Side-chain replacements in a minibinder against a Limosilactobacillus fermentum protein

The target is a sugar-binding domain-containing protein from Limosilactobacillus fermentum.

Target sequence: MDAFSRQEADDLTFTQYLGENMKYRSSSGSMRMVQKAASSYDAGYTTIPGPLYIVNDQVRQGLIQEPSMTEAFENAAQMDMLLSGLGTIESINAIPAWRSAKEAIFPGVDLDQVAEMAFGRPYDINGNFLIDQANDKTFSLPLEQILQVPRRFAVVQHRSKASAALGALRGGFFTDMIFTETIAMKVQKLL

Starting binder sequence: MAEQFGFNVISMPKGIVYLYRKLDPESEAASQEVDDAYDRGEISFDEAVAQIFLIGIEPRRRQ

Here is the predicted structure of the unmutated complex.
């Protein structure tokens, strides 16, 4: 649910802007969600087929530059609105490929400082992302461009930590946030 | 909380909490109706999220 958006330029187009978490045997994912949303509106779509993290800088940049990827990254760069969930660092531990490669994926990050994850990137309780541009291994639209999307919706589900929501609030990552009441109450208690 | 971070809020005691920065009056009213429907049990949380997001798509029609 957390990696698609709409473009309002000429017609409705759905686009993926982050690569996939590569869960073994998962039927859910950003690509499927983008395809389902587009189908519901008889709209066009683009996807980013590939993993959420690519450690090798040359491979990551090379894929972004492939002719077959041009439309997807152009659409992502022109998003009017995006929808995102907040991830957890524990979900990294649930995926064997990411669990075994945390230091390569998040070079130099003190994992004890991580409140949670947004757009595939770790941030602290004060809303500061813990990965700079030079070390960003995420296969996606660059973070700086994601944060410039005019409408950025976050969904904070009942199993998300209140600290994740608080960090996102402090950091200004989103223009719109949707919580359950339970999570909102927990955030209030942390204030 | 909403005021502290510069948000307006739509919420009910047992409903969704929707924090937003700016909505035109039509979008705000439509979002309130979505929250009311969720609170009444007529739609799921996922349906409410989808509807609120889609309301954001429609404000481009301002004429």
């Amino acid at each position: 649910m957390d990696a698609f958006s709409r473009q309002e330029a000429d017609d409705l187009t759905f686009t993926q802007y982050l690569g996939e978490n590569m869960k073994y045997r998962s039927s859910s994912g950003s690509m499927r969600m983008v395809q389902k949303a587009a189908s519901s509106y008889d709209a066009g779509y683009t996807t980013i087929p590939g993993p959420l993290y690519i450690v090798n800088d040359q491979v990551r940049q090379g894929l972004i530059q492939e002719p077959s990827m041009t439309e997807a990254f152009e659409n992502a760069a022109q998003m009017d609105m995006l929808l995102s969930g907040l991830g957890t660092i524990e979900s990294i531990n649930a995926i064997p490929a990411w669990r075994s490669a945390k230091e390569a994926i998040f070079p130099g990050v003190d994992l004890d400082q991580v409140a949670e994850m947004a757009f595939g990137r770790p941030y602290d309780i004060n809303g500061n992302f813990l990965i700079d541009q030079a070390n960003d291994k995420t296969f996606s639209l660059p973070l700086e461009q994601i944060l410039q999307v005019p409408r950025r919706f976050a969904v904070v589900q009942h199993r998300s930590k209140a600290s994740a929501a608080l960090g996102a609030l402090r950091g200004g990552f989103f223009t719109d946030m949707i919580f359950t009441e339970t999570i909102a109450m927990k955030v209030q208690k942390l204030l | 909380m909403a005021e502290q971070f510069g948000f307006n809020v739509i919420s009910m005691p047992k409903g969704i909490v929707y924090l937003y920065r700016k909505l035109d009056p039509e979008s705000e009213a439509a979002s309130q109706e979505v929250d009311d429907a969720y609170d009444r049990g007529e739609i799921s949380f996922d349906e409410a999220v989808a509807q609120i997001f889609l309301i954001g798509i429609e404000p481009r029609r301002r004429q």

All structures and binding outcomes described here are computed predictions, not measurements.

The first variant replaces two binder residues, L19->F and R21->Y, and is predicted to be harmful. In the starting design, L19 and R21 form backbone hydrogen bonds with target M177 and T175, and L19 rests against target F179. The variant has no reliable bound structure; two aromatic rings may crowd this strand pairing. The starting sequence remains the working design.

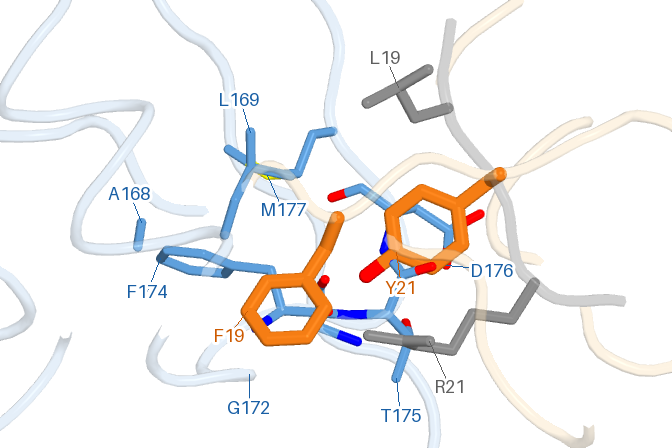
L19->F and R21->Y are overlaid on the earlier pose near target T175 and M177, with old side chains gray, new ones orange and target residues blue. These views use one predicted model apiece and draw its polar contacts as dashes; the text goes by what most predictions agree on, which may be fewer bonds.

Combining M1->L, Y18->F and A50->V is also predicted to be harmful. Originally, M1 touches target A184, V187 and L191, Y18 hydrogen-bonds to target D176, and A50 has no lasting partner. Phenylalanine lacks the hydroxyl for that bond, but the variant's placement is too uncertain to identify a cause.

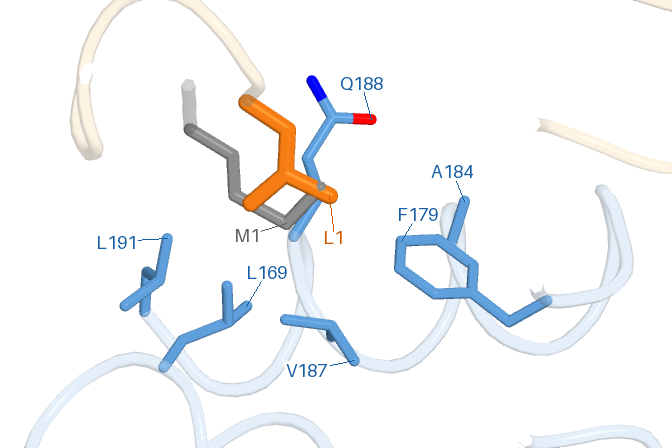
M1->L is shown with target A184, V187 and L191.

Pairing Y18->W with F53->Y is predicted to be harmful. Both original rings contact target F153, and F53, on the second helix, also meets target M81, L82 and L83. No dependable complex emerges, perhaps because this nonpolar patch accommodates a larger ring or an added hydroxyl poorly.

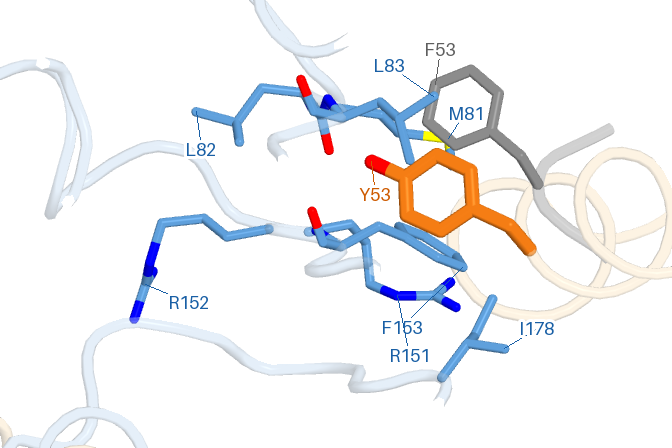
F53->Y is overlaid on the earlier pose beside target M81, L83 and F153.

M1->S with V17->I is predicted to be harmful. Binder V17 pairs its backbone with target F179 and touches target A184. The new contacts are unresolved, although serine plausibly gives up methionine's hydrophobic packing and isoleucine may crowd the strand.

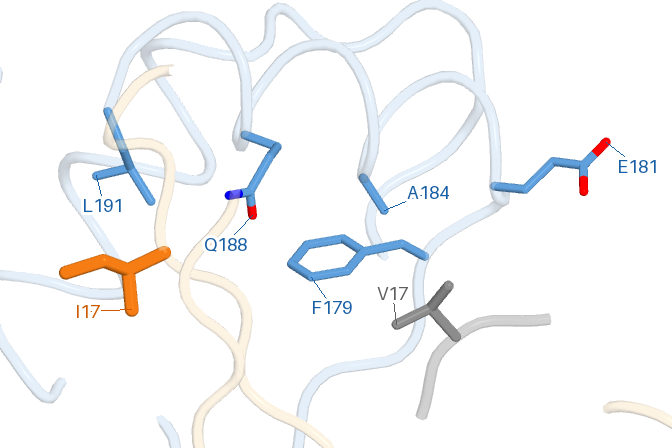
V17->I is overlaid on the earlier pose near target F179 and A184.

A variant carrying L23->F and R60->K is predicted to be harmful. Loop residue L23 only grazes target R151, as helical R60 does target E8 and D80. These marginal contacts do not explain why the variant lacks a credible binding mode.

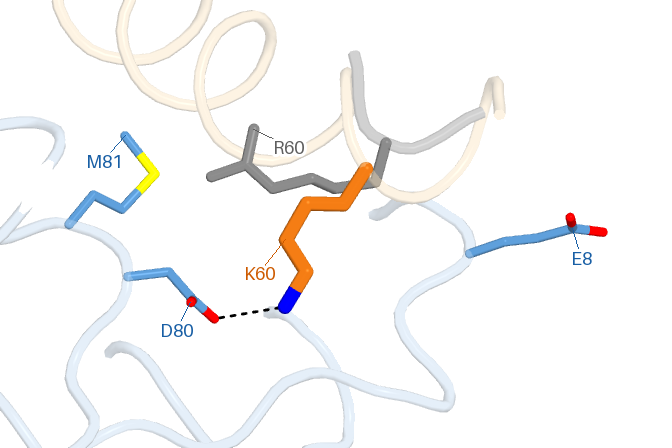
R60->K is shown with target E8 and D80.

Together, F7->L, L19->F and D46->E are predicted to be harmful. In the working design, F7 lies against target L169 and T175, L19 against target F179, and D46 just reaches target Q157. Exchanging ring and branched shapes may spoil the fit, but the new arrangement is uncertain.

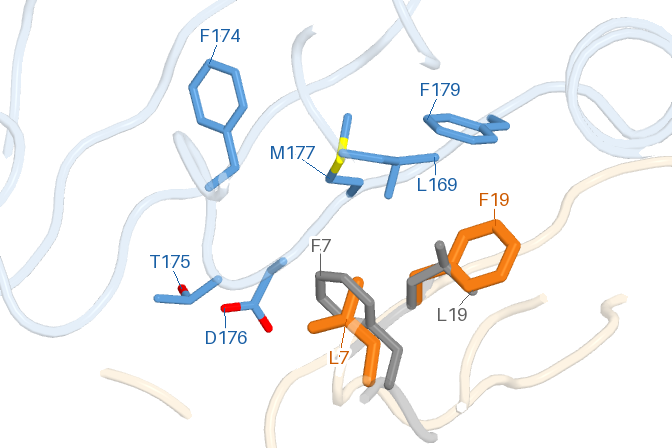
F7->L and L19->F appear with target L169, T175 and F179.

A harmful effect is predicted for F5->I with F45->M. Loop residue F5 covers target L169, R170 and L191, while helical F45 covers target V155 and I178 through T180. The variant cannot be placed reliably, suggesting that at least one site needs a broad ring as well as hydrophobicity.

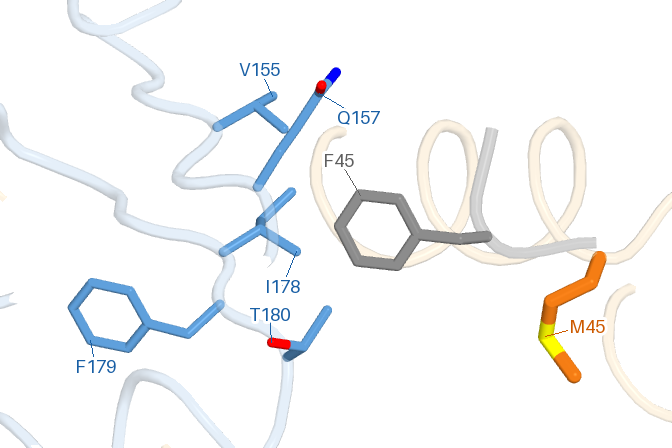
F45->M is overlaid on the earlier pose beside target V155, I178 and T180.

The strand replacements I16->V and Y20->P are predicted to be harmful. I16 lightly touches target I178 and F179, and Y20 target T175 and D176. The new contacts are unknown, but proline lacks an amide hydrogen and could distort the strand.

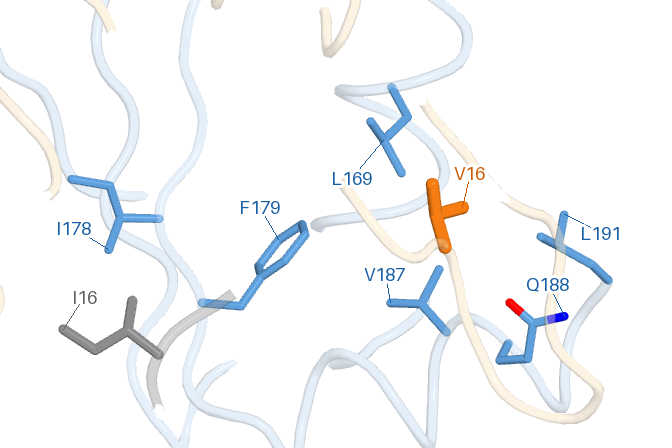
I16->V is overlaid on the earlier pose near target I178 and F179.

With M1->N, L19->I and R21->S, the predicted effect is harmful. The original side chains lie against target L191, F179 and T175, respectively, and the variant finds no convincing position. Short polar residues may sacrifice packing, while isoleucine branches closer to the backbone than leucine and may fit differently.

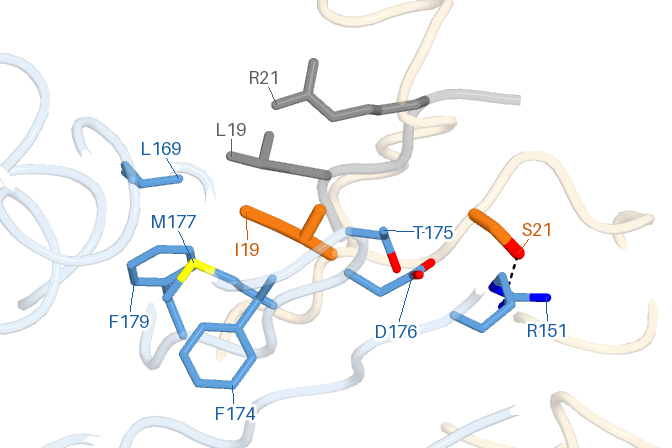
L19->I and R21->S are shown with target T175, M177 and F179.

M1->L, Y18->F and P59->E are predicted to be harmless, leaving the result about level and the working design unchanged. L1 retains only target V187, and F18 keeps its packing but loses the hydrogen bond to target D176. E59 forms a salt bridge with target R151, where proline had no stable contact. That gain may offset the losses, although the earlier variant sharing L1 and F18 also differs by carrying V50.

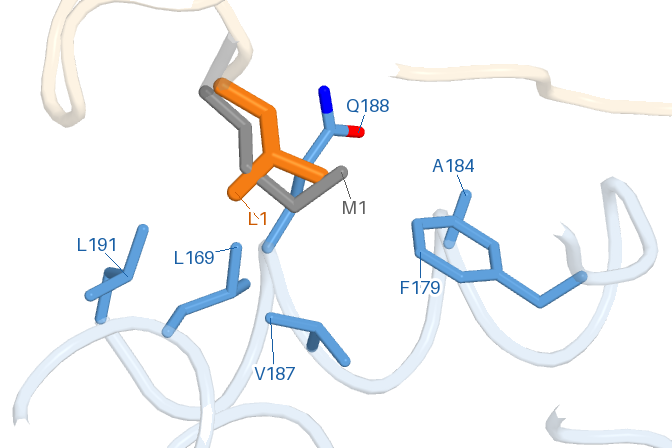
M1->L appears with target A184, V187 and L191.

Introducing Y18->H, I52->L and G56->A is predicted to be harmful. Strand residue Y18 and helical I52 both rest on target I178, while G56 brushes target M81 and R151. The variant yields no trustworthy complex, so reduced packing by histidine or crowding by the altered helix are only possibilities.

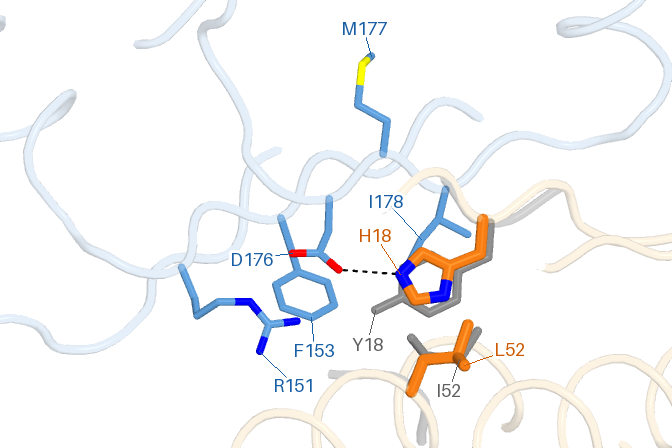
Y18->H and I52->L are shown with target F153, D176 and I178.

The combination of K14->D, P59->E and R60->N is predicted to be very helpful. E59 again pairs with target R151, and binder R61 gains a salt bridge with target D11. Where loop residue K14 rested against target E181, D14 makes a backbone hydrogen bond, despite bringing like charges together. N60 only skims target D80, M81 and R151. The new charge pairs plausibly contribute, but no replacement is isolated. This variant becomes the working design.

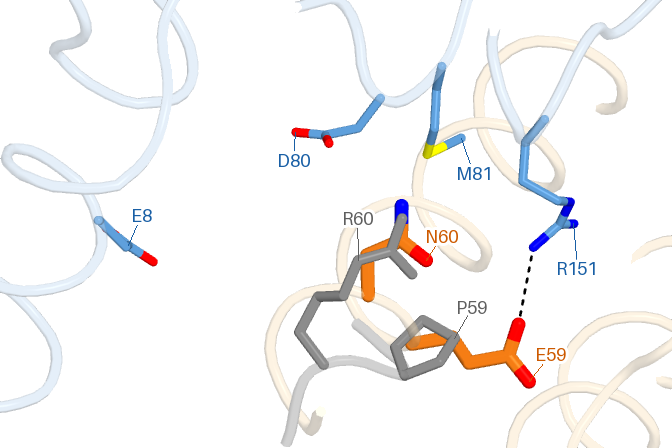
P59->E and R60->N appear with target E8, D80, M81 and R151.

Y20->N with G56->N is predicted to be very harmful. N20 keeps tyrosine's slight contacts with target T175 and D176, and N56 adds a hydrogen bond to target R151 and packing against target F153. However, binder R21 loses its backbone bond to target T175, suggesting that the added contacts do not make up for a disturbed strand pairing.

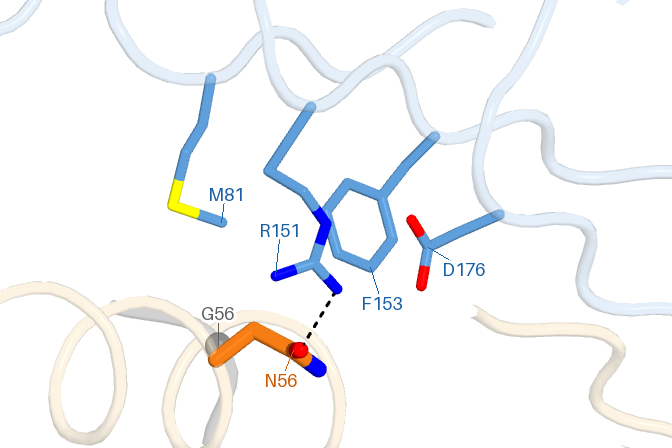
G56->N is shown with target M81, R151 and F153.

On the second helix, L54->Q and N60->R are predicted to be helpful. Q54 keeps leucine's packing against target Y41 and adds hydrogen bonds to target Q7 and Y41, whose polar groups suit an amide. The restored R60 now forms a salt bridge with target D80, and binder I57 also reaches target Y41. These gains apparently outweigh the lost packing of M1 against target A184 and Y18 against target F153. Both replacements enter the working design.

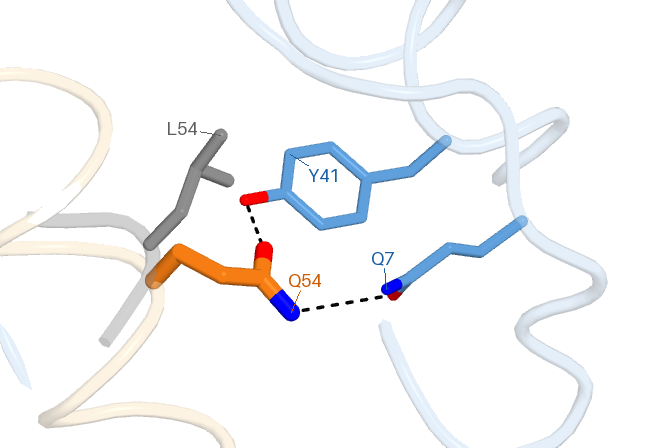
L54->Q appears beside target Q7 and Y41.

For Y20->P with A30->K, the predicted effect is very harmful. P20 still grazes target T175 and D176, and position 30, on the first helix, has no lasting target contact before or after. Although Y18 regains target F153, M1 loses its packing against target L169 and its backbone bond to target Q188, and D14 loses its bond to target E181. Proline may shift the strand and its surroundings, consistent with the earlier P20 variant.

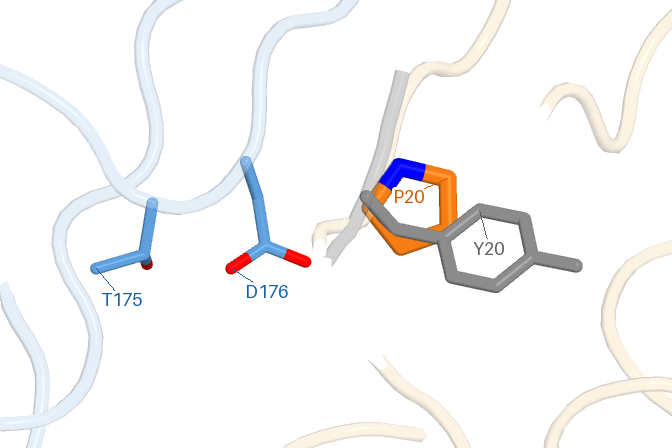
Y20->P is shown with target T175 and D176.

A variant with Q4->R, I16->V and Y18->F is predicted to be very harmful. Loop residue Q4 only just meets target L191, as I16 does target I178 and F179, whereas Y18 hydrogen-bonds to target D176. Removing that hydroxyl is a plausible cause, but the bound structure is too uncertain to confirm it.

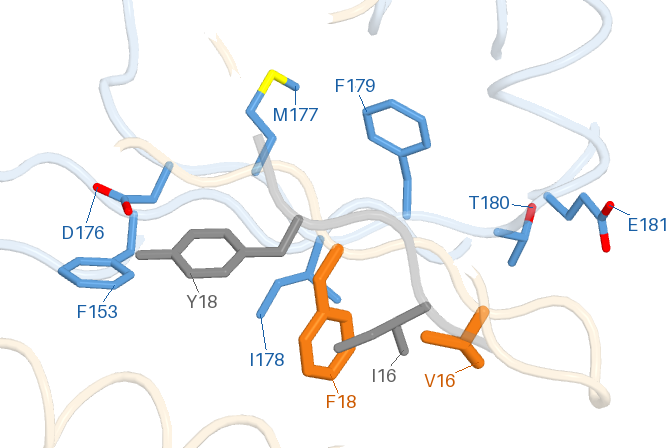
I16->V and Y18->F appear with target D176, I178 and F179.

Y18->F and E47->D together are predicted to be very harmful. F18 stays against target D176 and I178 but loses the hydrogen bond. On the second helix, the shorter D47 gives up glutamate's contact with target A3. Either loss may matter, although none of the variants lacking Y18 improves on its working design.

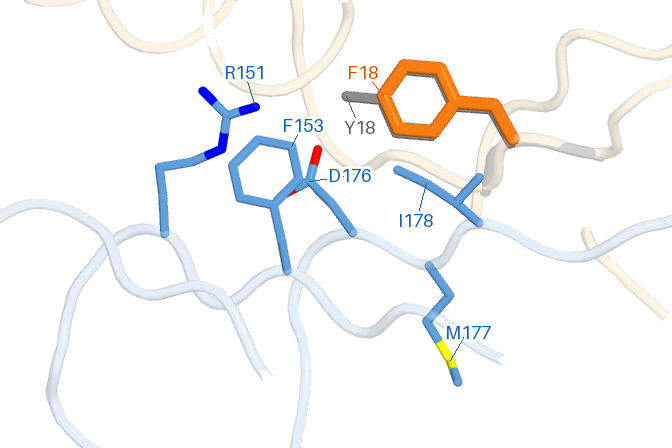
Y18->F is shown with target F153, D176 and I178.

The best design overall carries K14->D, L54->Q and P59->E, with arginine restored at position 60. Its predicted binding is far better than that of the starting design, and its interface is modelled with confidence.

Final binder sequence: MAEQFGFNVISMPDGIVYLYRKLDPESEAASQEVDDAYDRGEISFDEAVAQIFQIGIEERRRQ

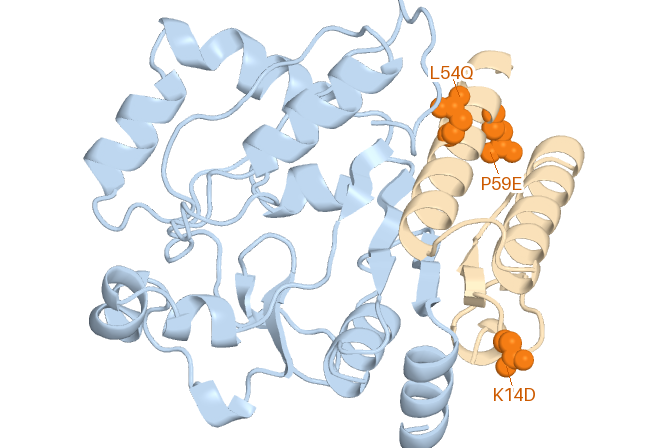
The final complex shows the target in pale blue and the binder in pale orange, with side chains that differ from the start as orange spheres.

The predictions favor a binder whose V17, L19 and R21 pair their backbones with target F179, M177 and T175, with tyrosine at 18 bonding to target D176. Hydrophobic side chains flank this strand: M1, F5 and F7 lie around target L169, while F45, V49, I52, F53 and I57 cover the patch that includes target M81, F153, V155 and I178. At the rim, they favor complementary polar groups: glutamate at 59 for target R151, arginines at 60 and 61 for target D80 and D11, and glutamine at 54 for target Q7 and Y41. They disfavor proline at 20, bulkier residues along the paired strand, replacement of G56, and removal of the Y18 hydroxyl or the interface's aromatic rings. Because every variant combines replacements, these preferences for individual positions remain inferences.